# Designing a minibinder against a helicase XPB/Ssl2 N-terminal domain-containing protein

The target was a helicase XPB/Ssl2 N-terminal domain-containing protein.

Target sequence: MAVLNPPRSLPALGRSIINFLTGSRRAWTEEELIEAFRPPGLNEAVSSAEGVADTLSTFRAIGMLCSDTAGVITVSDTVAATGGTLSPTAFRRTLQKHALDLDRDGDPWQTGPGESLTGGARDLLRAMSWFLAQDALGRPLSWTSGVQALQHAQFPDPDNETWAITNDTRWGPSARWGQALGLAAPSLVQAKSGLVPLPVVAINDVLDELPAGQMPIGDFLGQLATKLPVLHGGLVRASLVASLPDGDPDPGIAQDCADSSVGQALRILQDRGRLVFDTLPDADGIRLSRFDSQRQTHVTLVQGGKR

Starting minibinder: MELVVKQLDHIRAIVVLDDGLISIHVEDGDDVKIFESTDDTKTVTVGDFIVTATKNSDGSLSVDVRRKS

All structures and effects on binding described here came from computational prediction rather than laboratory measurement.

## The binder's second and third strands and the adjoining loop

Taken alone, S23A was predicted to make the binder hold the target less tightly than the starting design, which served as the initial baseline. Ser23, in the binder's third strand, had no steady contact with the target, yet the alanine variant could not be placed with confidence. The lost hydroxyl may have supported the binder's own structure, but the contacts did not explain the result. Serine was retained.

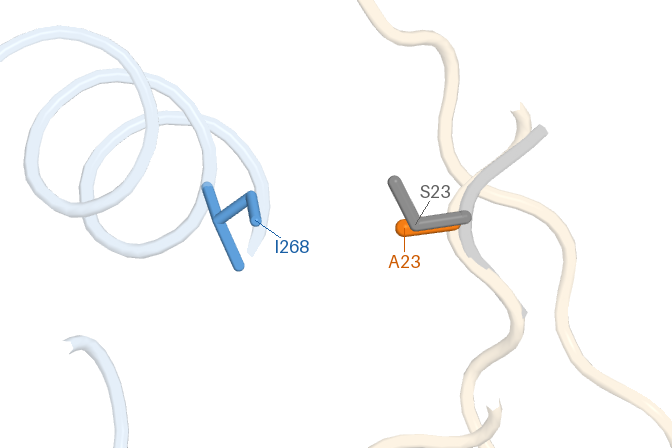
The binder's S23A substitution, with the old side chain in gray, the new one in orange and target Ile268 in blue. Throughout, dashed lines are the polar contacts of just the one model drawn; the text goes by what most predictions agree on, which may be fewer bonds.

In the model, D28R appeared to leave the binder far worse at binding the target. Asp28, in the loop after the third strand, only grazed target Phe291, and with arginine there no reliable binding arrangement emerged. Reversing the charge and lengthening the side chain may have disturbed the loop, since so faint a contact hardly accounted for the loss. The substitution was discarded.

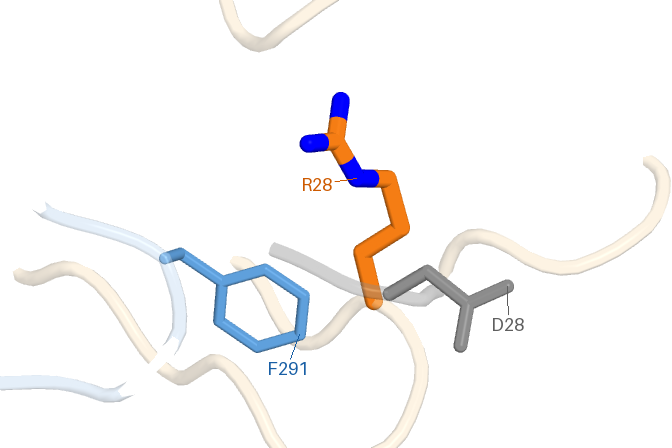
D28R with target Phe291, the variant superimposed on the baseline pose.

There was reason to expect that V16I made binding neither stronger nor weaker. Val16, in the binder's second strand, rested against target Leu188, and isoleucine did the same. Both side chains are hydrophobic, branched at the beta carbon and well suited to strands, so the extra carbon apparently mattered little. The baseline kept valine.

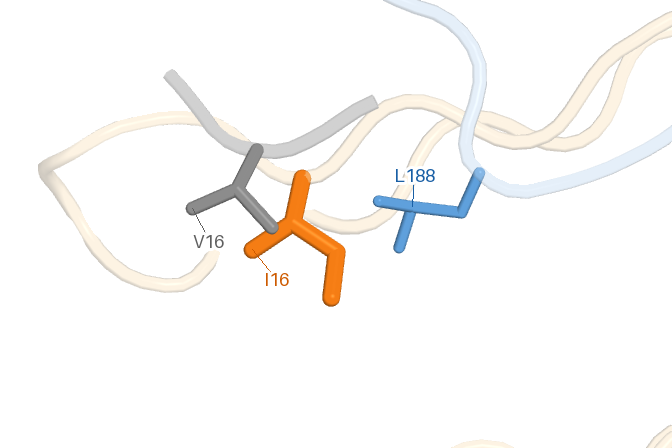
V16I with target Leu188.

After H25M, the binder showed a large loss in predicted affinity. His25, in the third strand, lightly touched target Ala136 and Val196, whereas the methionine variant had no dependable position on the target. Methionine might seem a good match for those nonpolar neighbors, but histidine's flat ring or its ability to form hydrogen bonds may have counted for more. Histidine stayed.

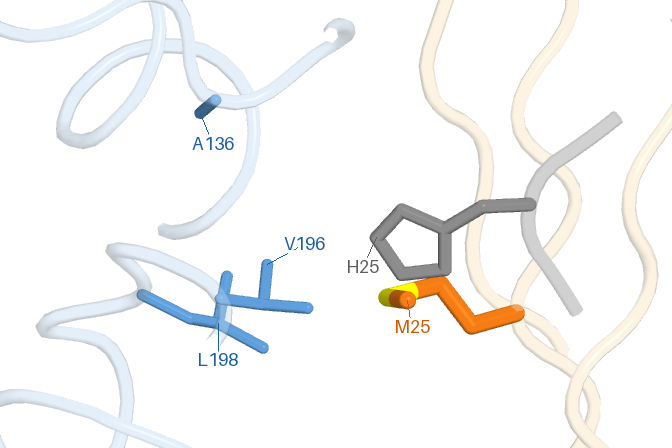
H25M with target Ala136, Val196 and Leu198, the variant superimposed on the baseline pose.

Checked in silico, L21I looked like a major downgrade. Leu21, also in the binder's third strand, lay against Ile268 in a target helix, and with isoleucine the modelled complex became uncertain. The two amino acids are isomers, so the likely cause was shape: moving the branch closer to the backbone may have spoiled the fit. The starting design remained the baseline.

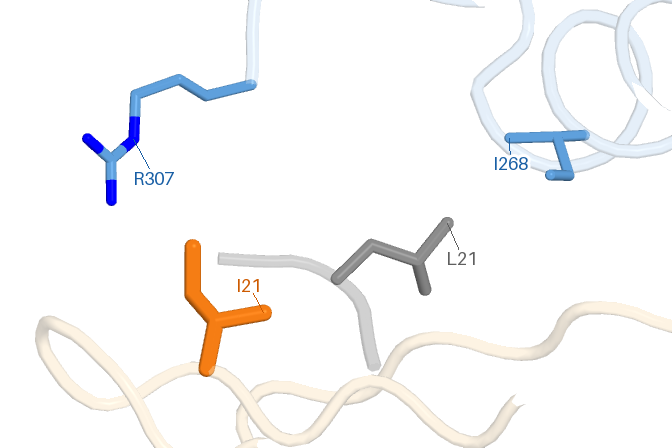
L21I with target Ile268 and Arg307, the variant superimposed on the baseline pose.

## The target's Lys192 loop and Arg267 helix

When D9E was introduced into the baseline, predicted binding improved. Asp9, in a binder loop, made only glancing contact with target Lys192, as did Glu9. The longer side chain may have positioned its negative charge more favorably near the lysine, although no new contact demonstrated this. The D9E variant became the baseline.

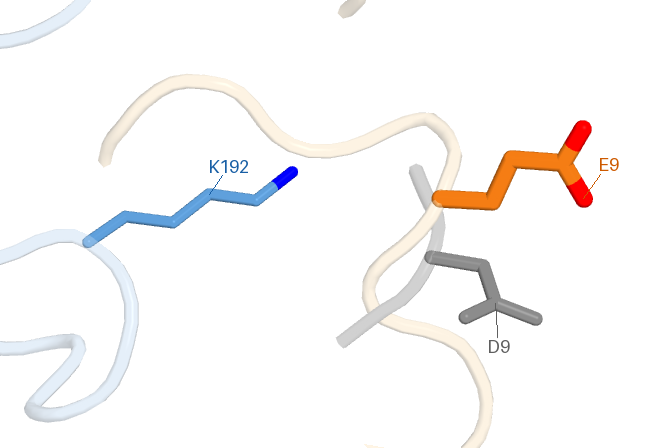
D9E with target Lys192.

Taken alone, K33M was expected to give much tighter binding than this new baseline. Lys33, in the binder's fourth strand, had leaned on target Ile268 and Asp271, but its positive charge lay close to that of target Arg267. Met33 made no lasting contact with the target, which suggested that the benefit came from relieving repulsion and letting the interface readjust.

Elsewhere, binder Arg12 and His25 gained hydrogen bonds to target Gln264, and binder Asp30 settled against target Leu137. Asp30 gave up a hydrogen bond to Gln264 and its packing against Arg267, while binder Asp19 lost its salt bridge to target Arg272. D9E+K33M was carried forward as the baseline.

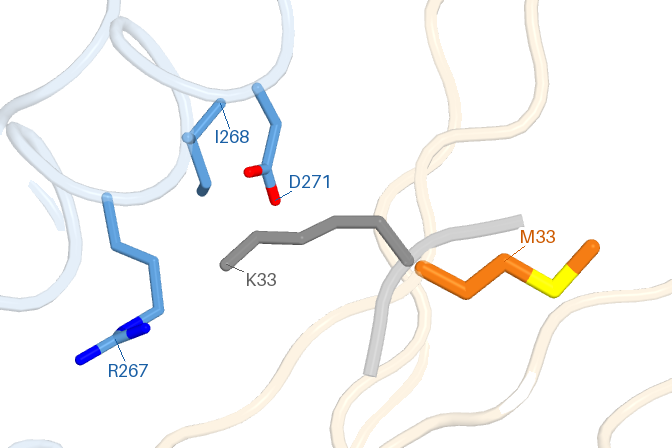
K33M with target Arg267, Ile268 and Asp271.

## The binder's acidic side chains near target Arg92 and Arg272

In the model, D18Q appeared to make the design a far poorer binder. Asp18, in the second strand, formed a salt bridge with target Arg92 and packed against target Val201. The glutamine variant could not be reliably positioned. Glutamine can form hydrogen bonds but is longer and uncharged, so the site probably depended on a compact negative partner for the arginine. Aspartate was kept.

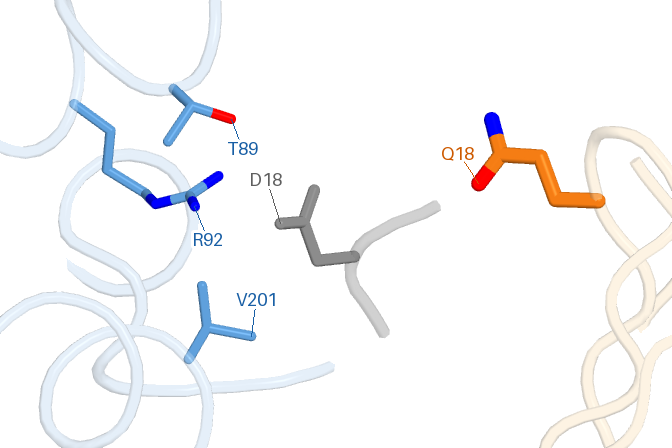
D18Q with target Thr89, Arg92 and Val201, the variant superimposed on the baseline pose.

There was reason to expect weaker binding from E36D. Glu36, in the loop after the binder's fourth strand, just reached target Arg272, while the shorter aspartate made no steady contact. Binder Asp19 recovered its salt bridge to Arg272, but binder Leu17 lost its packing against target Val200. The recovered ion pair may have been poor compensation for that hydrophobic contact, and the variant was set aside.

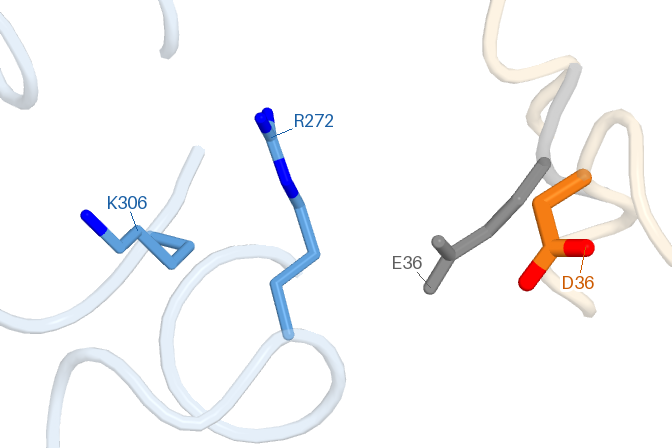
E36D with target Arg272 and Lys306.

## The binder loops facing target Lys192

After E27L, computed affinity fell far below that of the baseline. Glu27, in the loop after the binder's third strand, formed a salt bridge with target Lys192. With leucine, the model found no convincing placement for the binder. A nonpolar side chain cannot pair with lysine's charge, and losing that pairing was a plausible cause. Glutamate remained.

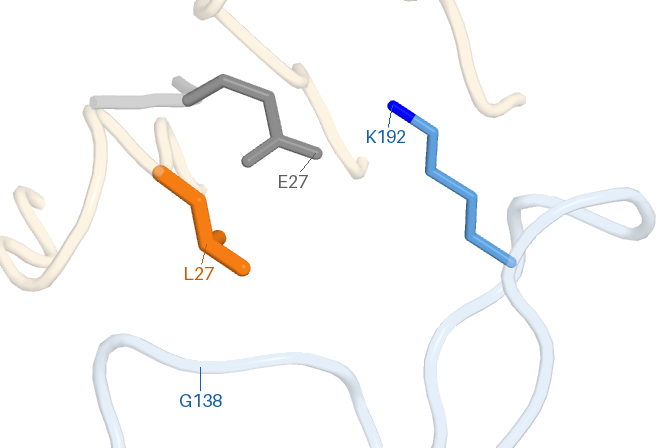
E27L with target Gly138 and Lys192, the variant superimposed on the baseline pose.

Examined computationally, L8Y looked like a severe setback for binding. Leu8, in a binder loop, made a backbone hydrogen bond to target Lys192. In the variant, the binder adopted a different pose and Tyr8 had no consistent target contact. Tyrosine offers the same backbone groups, so its bulky ring may have acted indirectly by changing how the loop sat. The substitution was dropped.

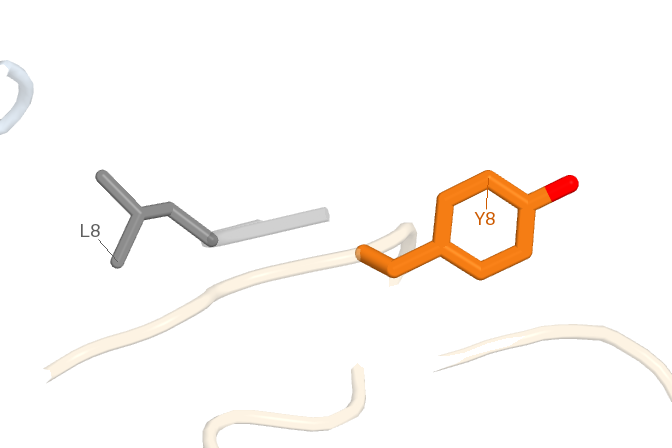
L8Y with the baseline binder superimposed on the new pose and no target residue near enough to draw.

## The target's helical face from Gln264 to Arg272

When I34Y was introduced, modelled binding weakened. Ile34, in the binder's fourth strand, made a hydrophobic contact with target Ile268. Tyr34 instead lay against target Asp271 and formed a hydrogen bond to it. Binder Asp19 regained its salt bridge to target Arg272, but binder Leu17 parted from target Val200, and binder His25 lost its hydrogen bond to target Gln264. Accommodating the ring seemed to cost more than its new contacts returned, and isoleucine was retained.

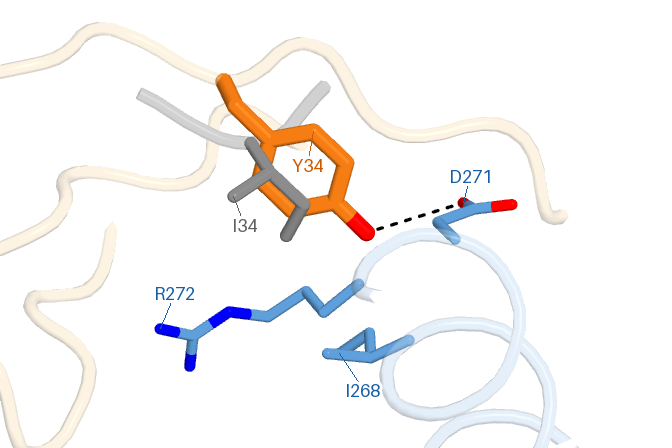
I34Y with target Ile268, Asp271 and Arg272.

On its own, D30W was predicted to loosen binding relative to the baseline. Asp30, in a binder loop, formed a salt bridge with target Arg267, a hydrogen bond to target Ser289, and backbone hydrogen bonds to target Gln264 and Arg267. It also packed against the target's Leu137, Ser289 and Phe291, though it sat near the like charge of target Asp292.

Trp30 removed that charge conflict and contacted Leu137, Gln264, Arg267 and Phe291, but kept none of the polar bonds. The binder's Leu8, Arg12 and Ala13 gained packing elsewhere, while Arg12 lost its contacts with Leu137 and Gln264, and binder Val15 left target Ala185. Added bulk apparently could not replace the polar network, so Asp30 stayed.

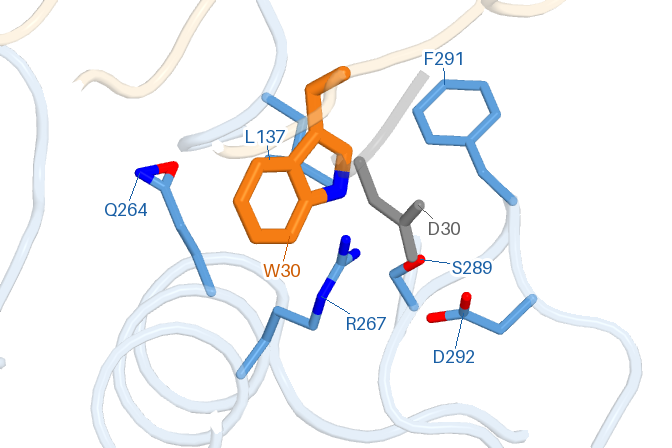
D30W with target Leu137, Gln264, Arg267, Ser289, Phe291 and Asp292.

In the model, D31E appeared to leave binding no better or worse. Asp31, in the same binder loop, formed a salt bridge with target Arg267, whereas Glu31 had no stable partner on the target. Binder Asp30 exchanged its backbone hydrogen bond to Arg267 for packing against it, and binder Ile34 lost its contact with target Ile268. The Asp31 bridge thus seemed dispensable, perhaps because Asp30 still paired with the same arginine. The baseline was unchanged.

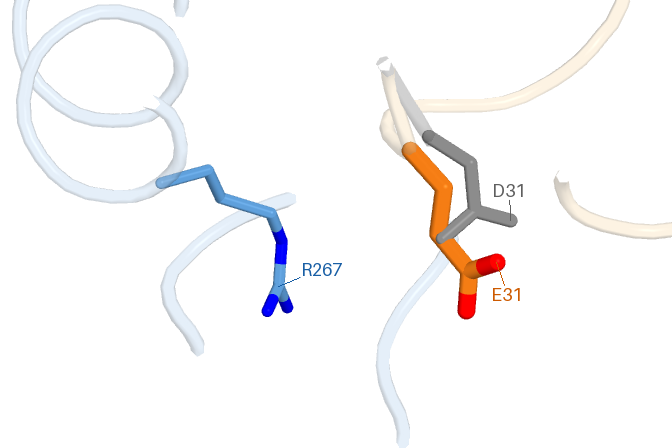
D31E with target Arg267.

## The interface as a whole

The best design was D9E+K33M, which had a confidently modelled interface and was predicted to bind far better than the starting design.

Final sequence: MELVVKQLEHIRAIVVLDDGLISIHVEDGDDVMIFESTDDTKTVTVGDFIVTATKNSDGSLSVDVRRKS

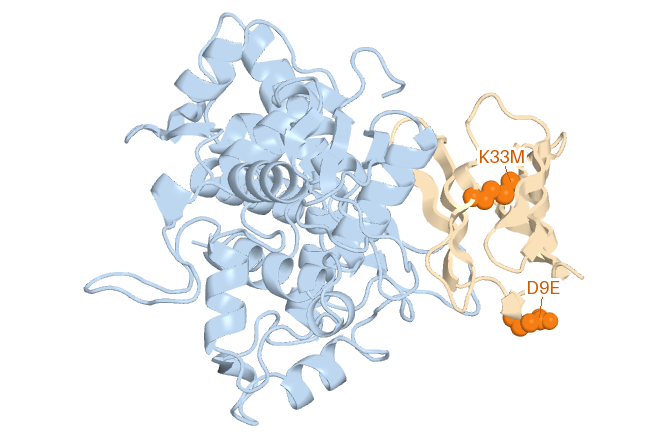
The final complex, with the target in pale blue, the binder in pale orange and the D9E+K33M side chains as orange spheres.

The predictions favored a binder whose second strand lay along the target, with Ile14 making backbone hydrogen bonds to target Ser187 and Leu188. Hydrophobic side chains at binder positions 3 and 14 to 17 covered the target's Ala185, Leu188, Val189, Val200, Val201 and Ile268. Of these binder positions, only 16 was varied, and it accepted valine or isoleucine.

Around this strand, the predictions favored acidic binder residues facing the target's basic ones: Asp18 at Arg92, Glu27 at Lys192 and Asp30 at Arg267. Glutamate was preferred to aspartate at binder positions 9 and 36, while either served at 31. Neutral methionine was much preferred to lysine at 33. The binder also fared better with Leu8, Leu21, Ser23, His25 and Asp28 than with the single alternative tried at each.

The changes to avoid, according to the model, were placing a positive charge at binder position 28 or 33, removing the acids at 18, 27 or 30, and introducing large aromatic rings at 8, 30 or 34.